The target, a TipAS antibiotic-recognition domain-containing protein from Paenibacillus: MEPDKRGRDSGPAGSNVTEQDVLTQLGGESETQESQHKMQLWTKEDYLRSQREIDQINRDLKAAIEEGHHPGAPQVQRIIRRHYEWMSRYYTPSAMVYIGLGNLYVEQTEHKQLFTAYHPQLPVFLRDGMIIFAERELM

The starting design, an 80-residue minibinder: EEEEEEEESEEEEDEAFQEIKDELLKELNRALRRVIREALRTGNISPEDLREAVGVELLANITIVNYKIYQALLELEERR

Structure prediction before any mutation:
């Protein structure tokens, strides 16, 4: 008499992700929903203020490049912290998200063009600074 | 007469701002869902990796959305 081999359970280490699991994760993660909700409620003044803040961050990074600072230098890392905090108003990045964002800035044409307009080296400089920040502060 | 034209222009600018914002936020939402659907179609992504990809996509678009709305507002003012 052999027992039926139906005692197999889906272990907690299951690798399959269903659409429902993802939708539950997105719906259950209030951060992404709150980010989009905040943006839906923002006024013109909110967007202008946000744009002025990121513009100044990018200009400060441009100045750091022109002064010959390394992306890991303390004064540059203070500017990168302002960038991290600006992003965190919308969605607090993990180390891997922040690194991925920095790489995207260099790889995606529209983002690369945005930062290049400030300085030709800014996409790479910003990405490198973000990677250093993530390694030092977010891991 | 001129004062009335300025008021109508401001109302048109506000309506254009909302329309542009709504369209860009819809585009962001479509981009996030596209990332999710592609991951599910391939079947090769862990929940953690998917969450990270969604986070990257969200934050990447926030900078662009801010910038595009700002540029659109500048263009609307130039047309008036």
């Amino acid at each position: 008499m052999e027992p039926d081999k139906r005692g197999r359970d889906s272990g907690p280490a299951g690798s399959n992700v269903t659409e429902q699991d993802v939708l539950t994760q997105l719906g259950g993660e209030s951060e992404t929903q709150e980010s989009q909700h905040k943006m839906q409620l923002w006024t013109k003044e909110d967007y202008l203020r946000s744009q002025r803040e990121i513009d100044q961050i990018n200009r400060d990074l441009k100045a750091a490049i022109e002064e010959g600072h390394h992306p890991g230098a303390p004064q540059v890392q203070r500017i990168i912290r302002r960038h991290y905090e600006w992003m965190s108003r919308y969605y607090t990045p993990s180390a891997m998200v922040y690194i991925g964002l920095g790489n995207l800035y260099v790889e995606q044409t529209e983002h690369k063009q945005l930062f290049t307009a400030y300085h030709p080296q800014l996409p790479v400089f910003l990405r490198d600074g973000m990677i250093i920040f993530a390694e030092r502060e977010l891991m | 007469e001129e004062e009335e034209e300025e008021e109508e222009s401001e109302e048109e600018e506000d309506e254009a701002f909302q329309e542009i914002k709504d369209e860009l936020l819809k585009e962001l939402n479509r981009a996030l869902r596209r990332v999710i659907r592609e991951a599910l179609r391939t079947g090769n992504i862990s929940p953690e990796d998917l969450r990270e990809a969604v986070g990257v996509e969200l934050l990447a678009n926030i900078t662009i959305v801010n910038y595009k709305i700002y540029q659109a507002l500048l263009e609307l003012e130039e047309r008036r």

The site is largely helical. The binder's first helix runs from the target's Lys44 and Tyr47, past Gln40, to Val22. Its second helix meets a mostly hydrophobic surface that includes the target's Trp86, Met87, Tyr90, Tyr91 and Leu104, with polar Glu110 and His111 alongside. Every structure and binding effect described here is computed, not measured. Each step mutates the binder's running best and is compared with it.

## Step 1: E52M

The E52M variant is predicted to bind the target about as well. On the second helix, Glu52 lies against the target's Met96 and Val97, and methionine does the same. Removing a charge beside hydrophobic residues looks sensible, but brings no evident benefit here, so the starting design remains the running best.

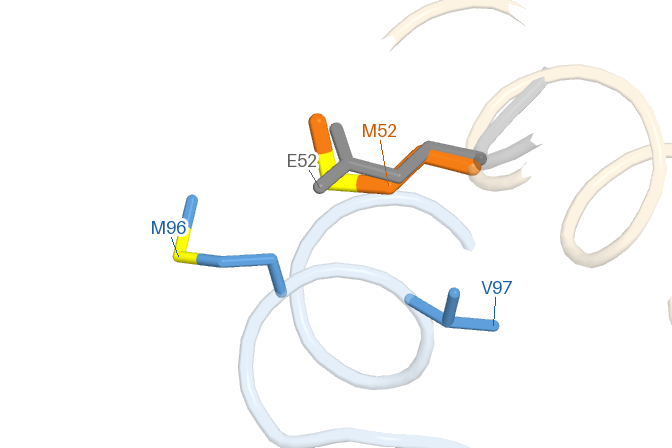
E52M beside the target's Met96 and Val97, with the old side chain in gray, the new one in orange and target residues in blue. The close-ups each come from a single predicted structure, whose polar contacts are dashed; only those that persist from model to model count as bonds in the text.

## Step 2: D22Q

D22Q yields a binder that is modelled to grip the target just as firmly as the running best. Asp22, on the first helix, hydrogen-bonds to the target's Gln40, whereas glutamine only grazes it. That bond appears dispensable, perhaps because water can replace it. The mutation is not kept.

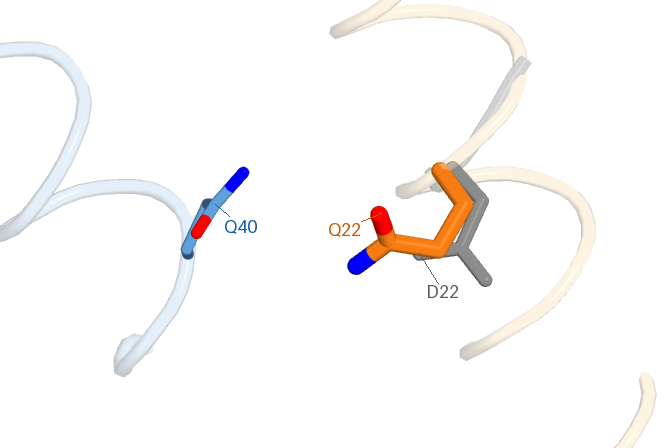
D22Q next to the target's Gln40.

## Step 3: L32V, L40A and L59G

For L32V, L40A and L59G together, the computed verdict is an improved binder. On the first helix, Val32 rests on the target's Thr32, where leucine only brushed Gln36, and Ala40 gives up leucine's contacts with the target's Val17 and Val22.

On the second helix, Leu59 sat among the target's Met87, Tyr91, Pro93 and Leu101. Glycine abandons that packing, but its backbone hydrogen-bonds to Tyr91, as does that of the binder's Gly55. The binder's Ile62 also trades the target's Met39 for Met87. Removing a side chain may let the helix settle closer, although no mutation can be credited alone. All three are carried forward.

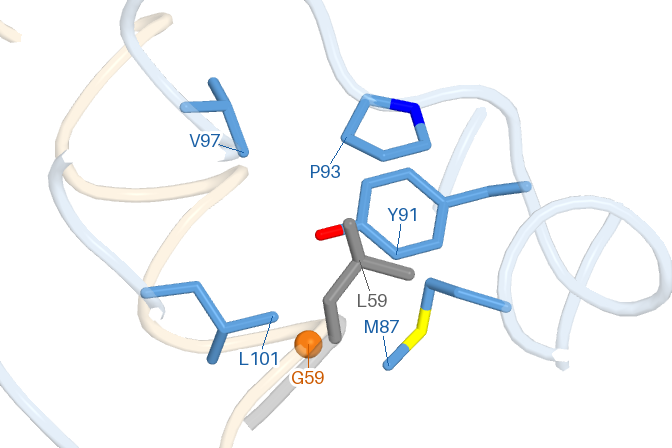
L59G among the target's Met87, Tyr91, Pro93, Val97 and Leu101.

## Step 4: L73F

The L73F variant is expected to bind about as well as the running best. Late in the second helix, leucine and phenylalanine each lean on the target's Lys44 and Leu48. The larger ring finds no new partner, and Leu73 stays.

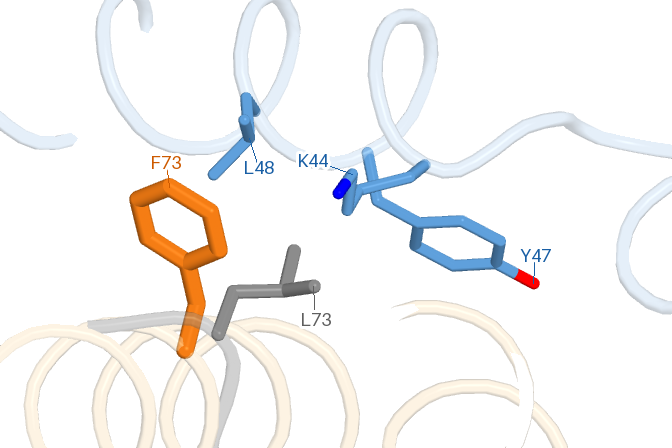
L73F near the target's Lys44, Tyr47 and Leu48.

## Step 5: L25R, A60F and Y70F

L25R, A60F and Y70F yield a binder predicted to grip far less firmly. Leu25, on the first helix, covers the target's Met39 and Gln40, while charged arginine turns to Gln36. Ala60, on the second, touches the target's Leu104 and makes a backbone hydrogen bond to His111. Phenylalanine reaches further, to Tyr105 and Gln108, but loses that bond. Phe70 keeps tyrosine's contacts with the target's Leu48 and Gln51.

Crowding at 60 and lost hydrophobic cover at 25 are both plausible causes. None of the mutations is kept.

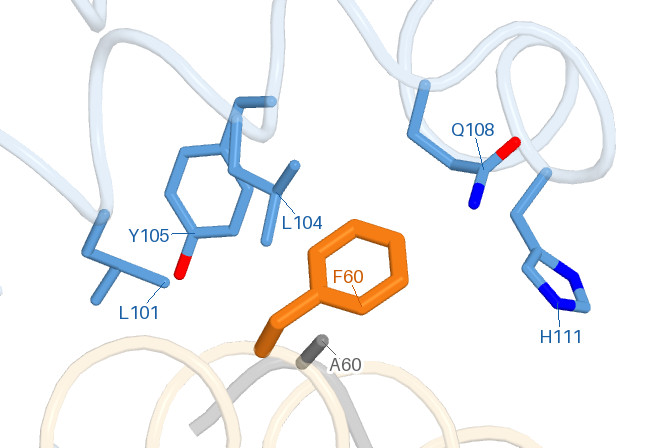
A60F among the target's Leu104, Tyr105, Gln108 and His111.

## Step 6: F17T, K21Y and L50D

The modelled verdict on F17T, K21Y and L50D is a severely impaired binder. On the first helix, Phe17 spans the target's Thr43, Lys44 and Tyr47, of which threonine retains only Lys44. Lys21 hydrogen-bonds to the backbone of the target's Gln40 and Trp42, whereas tyrosine lies along Lys44 and Tyr47 and bonds to Gln51.

On the second helix, Asp50 puts a charge against the target's hydrophobic Leu26, where leucine had no lasting contact. This mismatch or the loss of lysine's bonds could explain the drop, and the set is discarded.

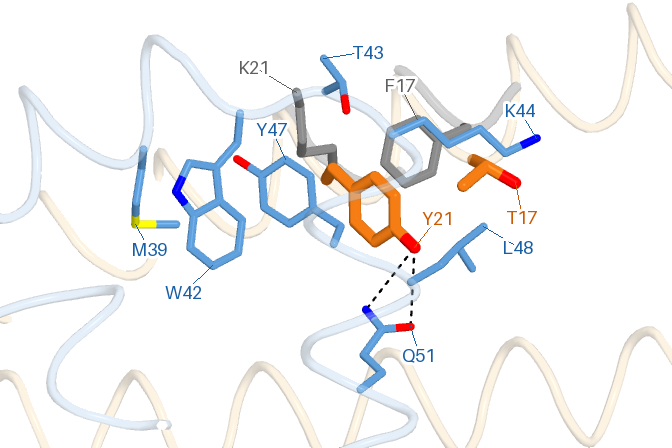
K21Y and F17T near the target's Trp42, Thr43, Lys44, Tyr47 and Gln51.

## Step 7: A60S, Y67H and Y70H

The variant with A60S, Y67H and Y70H is predicted to bind about as well. Ser60 preserves alanine's contact with the target's Leu104 and its backbone bond to His111, and adds a side-chain bond to His111. Further along the helix, His67 touches the target's Leu114 as tyrosine did, while His70 keeps Gln51 but lets go of Leu48. These conservative changes seem tolerated, though gains and losses may cancel. The running best is unchanged.

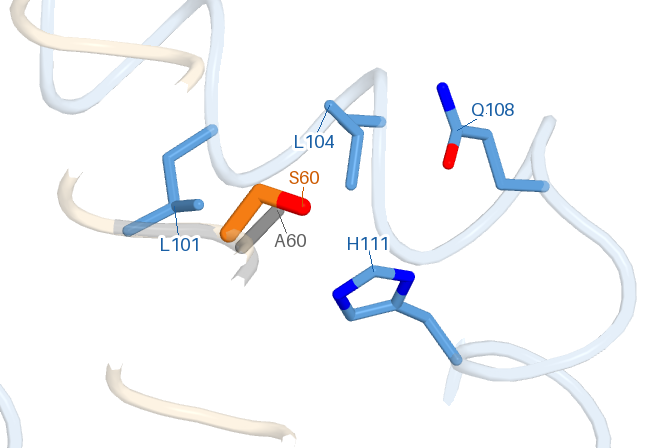
A60S beside the target's Leu104 and His111.

## Step 8: V56I, L58F and A60E

V56I, L58F and A60E yield a binder computed to grip less firmly. All lie on the second helix. Ile56 meets the same target residues as valine: Val97, Gly100 and Leu104. Phe58 adds the target's Thr32 and Gln36 to leucine's Ser35 and Tyr91, while the binder's Val32 loses Thr32. Glu60 keeps the backbone bond to the target's His111 but brings a charge next to Leu104.

Every side chain grows, so the helix may be crowded, though the cause is not isolated. The mutations are dropped.

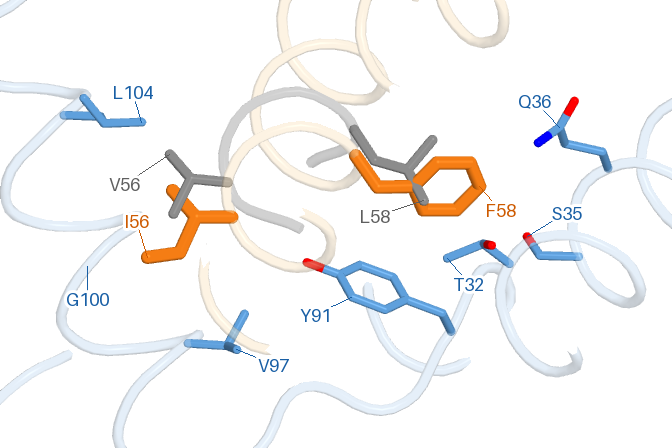
L58F and V56I against the target's Thr32, Ser35, Gln36, Tyr91, Val97, Gly100 and Leu104.

## Step 9: L58V and N66Y

For L58V with N66Y, the predicted verdict is an impaired binder. Val58 keeps the target's Tyr91 but no longer reaches Ser35. Asn66, midway along the second helix, touches the target's Trp86 and hydrogen-bonds to Ser50 and Tyr90. Tyrosine spreads onto Trp42 and Tyr47 as well, bonding to Tyr47 and Tyr90.

Despite this broader contact, the binder's Gly55 and Gly59 lose their backbone bonds to Tyr91, suggesting that the helix has been nudged out of place. Neither mutation is kept.

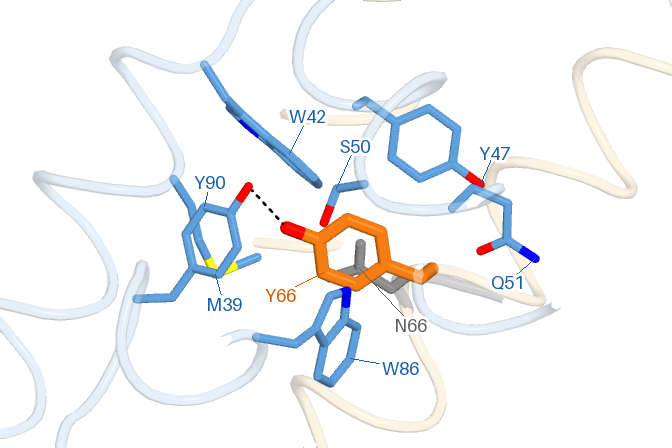
N66Y among the target's Trp42, Tyr47, Ser50, Trp86 and Tyr90.

## Step 10: A60N

The A60N variant is predicted to bind far worse. Asparagine still touches the target's Leu104 and forms a side-chain hydrogen bond to His111, but alanine's backbone bond to His111 disappears. So does the salt bridge from the binder's Lys68 to the target's Glu110.

This single mutation shows how sensitive position 60 is. With serine tolerated, and phenylalanine and glutamate appearing only in poorer variants, size looks a likelier problem than polarity. Ala60 stays.

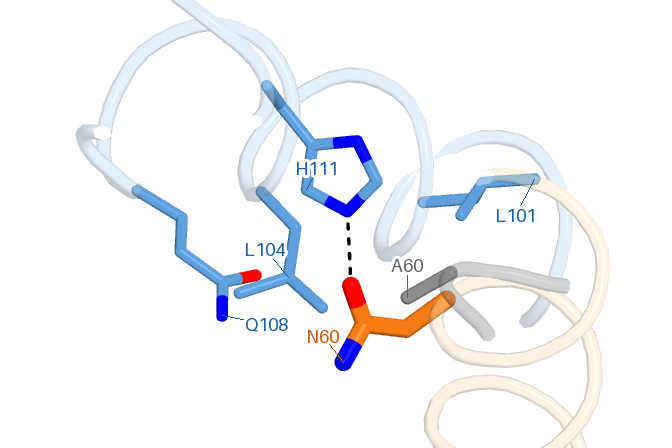
A60N beside the target's Leu104, Gln108 and His111.

## Step 11: L58Y

L58Y yields a binder expected to grip just as firmly. Tyrosine keeps leucine's contacts with the target's Ser35 and Tyr91, adds Thr32 and Gln36, and hydrogen-bonds to Ser35. Possibly offsetting this, the binder's Val32 loses Thr32 and its Asp14 loses a salt bridge to the target's Lys44.

A ring evidently fits at 58, which shifts suspicion in step 8 toward V56I and A60E. With no net gain, Leu58 remains.

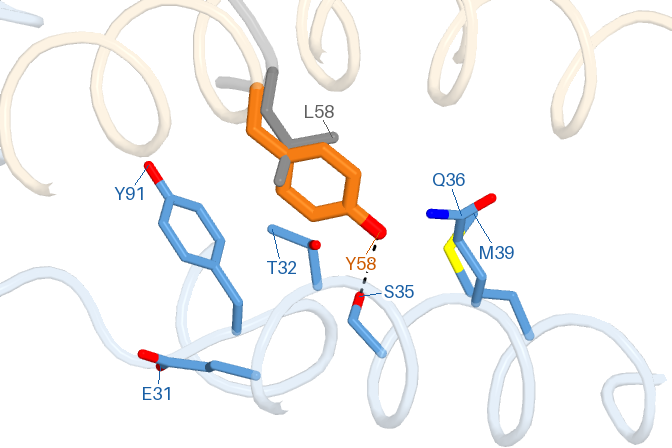
L58Y near the target's Thr32, Ser35, Gln36 and Tyr91.

## Step 12: K21T and G59F

The computed verdict on K21T with G59F is a greatly impaired binder. Thr21 touches the target's Tyr47 but lacks lysine's bonds to the backbone of Gln40 and Trp42. Phe59 fills the area Leu59 once occupied, against the target's Met87, Tyr91, Pro93, Val97 and Leu101.

The backbone bonds from binder positions 55 and 59 to Tyr91 vanish, and the binder's Ile62 leaves Met87 and Tyr91. The ring may prop the helix away from the target, though losing Lys21 could matter as much. Both mutations are rejected.

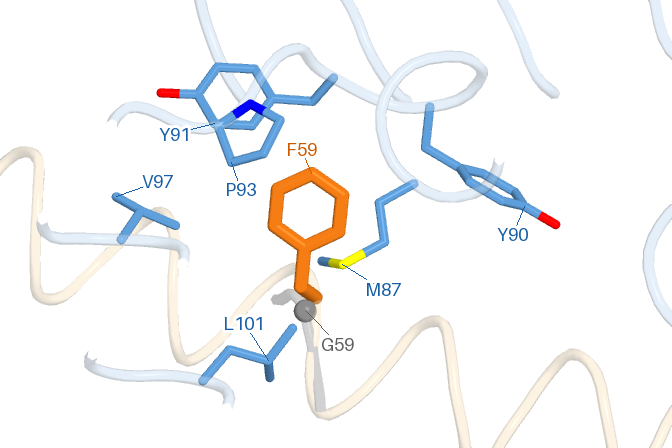
G59F among the target's Met87, Tyr91, Pro93, Val97 and Leu101.

## Step 13: P47N

The P47N variant is modelled to bind about as well. Pro47, early in the second helix, hardly reaches the target's Gln25, while asparagine rests against it and forms a hydrogen bond. At the rim of the site, such a bond probably does little more than replace one to water. Pro47 is retained.

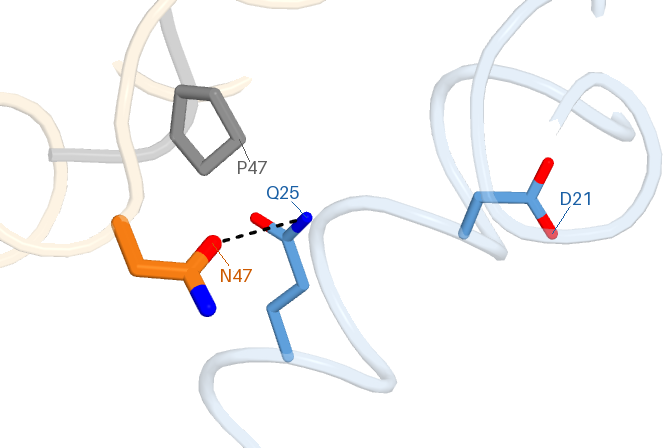
P47N near the target's Asp21 and Gln25.

## Step 14: N29Y, I62T and L73E

N29Y, I62T and L73E yield a binder predicted to grip much less firmly. On the first helix, Tyr29 lies on the target's Thr32 and Gln36, where asparagine only skimmed Gln36. Ile62 nestles against the target's Met87, Tyr90 and Tyr91, but smaller, polar threonine keeps only Tyr90. Glu73 retains leucine's contacts with the target's Lys44 and Leu48 without forming a salt bridge.

The binder's glycines again lose their bonds to Tyr91. Weakened hydrophobic packing at 62 is a reasonable but unproven explanation, and the set is dropped.

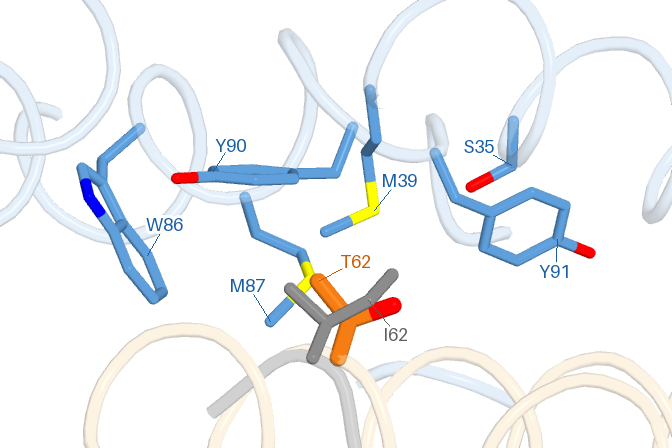
I62T beside the target's Met87, Tyr90 and Tyr91.

## Step 15: N66Q

For N66Q, the predicted verdict is an improved binder. Glutamine stays against the target's Trp86 but gives up asparagine's hydrogen bonds to Ser50 and Tyr90. Elsewhere, the binder's Arg37 and Ala40 pick up the target's Glu19 and Thr18, and contacts with Thr43 and Ser35 fade.

These shifts do not clearly explain the gain. Glutamine is more flexible and generally suits a helix better than asparagine, which may help. N66Q joins the running best.

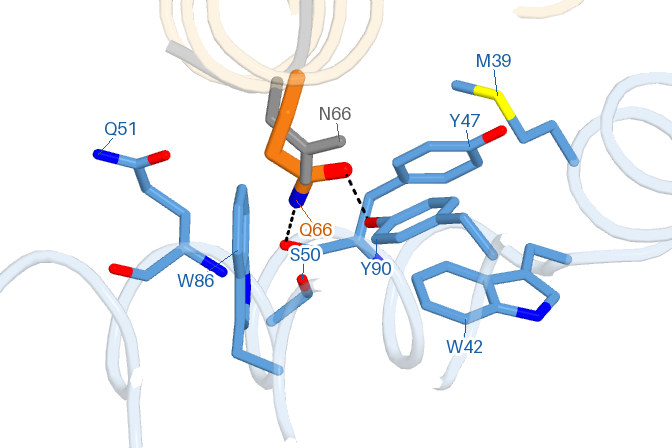
N66Q near the target's Ser50, Gln51, Trp86 and Tyr90.

## Step 16: I36A

The I36A variant is expected to bind about as well. Ile36, on the first helix, covers the target's Val22 and Leu23, while alanine makes only glancing contact with Leu23. This hydrophobic patch apparently contributes little, but trimming the side chain gains nothing, so Ile36 stays.

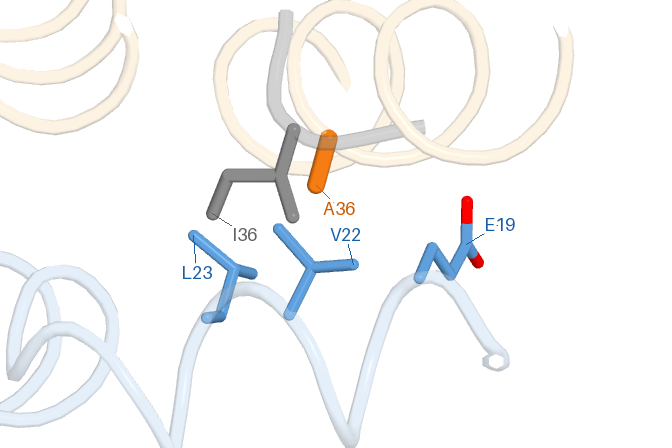
I36A facing the target's Glu19, Val22 and Leu23.

## Step 17: F17L

F17L yields a binder computed to grip just as firmly. Leucine keeps phenylalanine's contact with the target's Lys44 but not with Tyr47, and the binder's Asp14 loses its salt bridge to Lys44. Neither the ring nor that bridge seems essential. The mutation is not adopted.

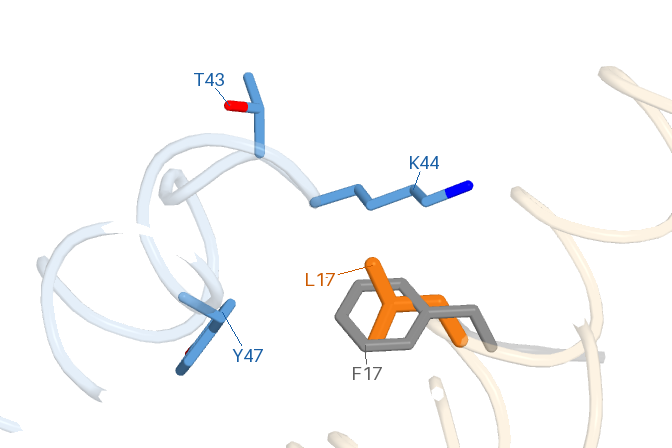
F17L near the target's Thr43, Lys44 and Tyr47.

## Step 18: N29L and V56A

The modelled verdict on N29L with V56A is an improved binder. Leu29 rests on the target's Thr32, replacing asparagine's faint contact with Gln36. Val56 touches the target's Val97, Gly100 and Leu104, and alanine retains only Gly100. Nearby, the binder's Leu58, Ala60 and Tyr67 gain packing against the target's Glu31, His111 and Gln51, respectively.

Alanine may let the second helix sit more snugly, and both new residues favor helices, but their contributions cannot be separated. Both are carried forward.

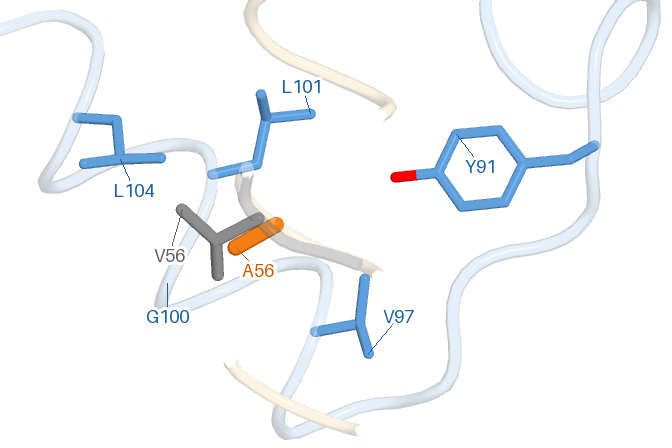
V56A near the target's Val97, Gly100 and Leu104.

## The resulting design

The best design overall carries N29L, L32V, L40A, V56A, L59G and N66Q: EEEEEEEESEEEEDEAFQEIKDELLKELLRAVRRVIREAARTGNISPEDLREAVGAELGANITIVQYKIYQALLELEERR

It is predicted to bind far better than the starting design, with a confidently modelled interface.

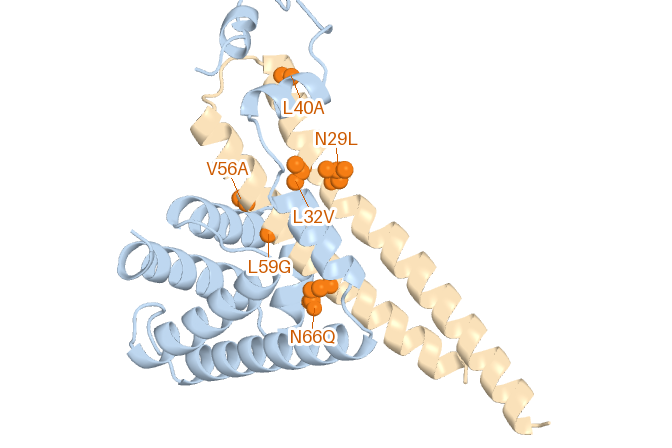
The final complex, with the target in pale blue, the binder in pale orange and side chains that differ from the start as orange spheres.

## What this target wants

The predictions favor a second helix with small residues where it approaches the target. Gly55 and Gly59 offer their backbones to the target's Tyr91, Ala56 faces Gly100, and Ala60 fits against Leu104 and His111. Beside them, hydrophobic Ile62 meets the target's Met87, Tyr90 and Tyr91, and position 58 accepts leucine or tyrosine. Glutamine is preferred at 66, where in the final model it lies on the target's Trp86 and Tyr90 and hydrogen-bonds to Gln51.

On the first helix, the models favor keeping Lys21 for the backbone of the target's Gln40 and Trp42, Leu25 for Met39 and Gln40, and aliphatic residues at 29 and 32 for Thr32. These preferences, like those at 56, 59 and 62, rest on combined mutations. Binder positions 17, 22, 36, 47, 52 and 73 each tolerate the single substitution tried.

Above all, the predictions argue against side chains larger than serine at 60, and more tentatively against bulk at 59, a ring at 66 or a small polar residue at 62. They do not favor extra side-chain contacts that come at the expense of the binder's backbone bonds to the target's Tyr91 and His111.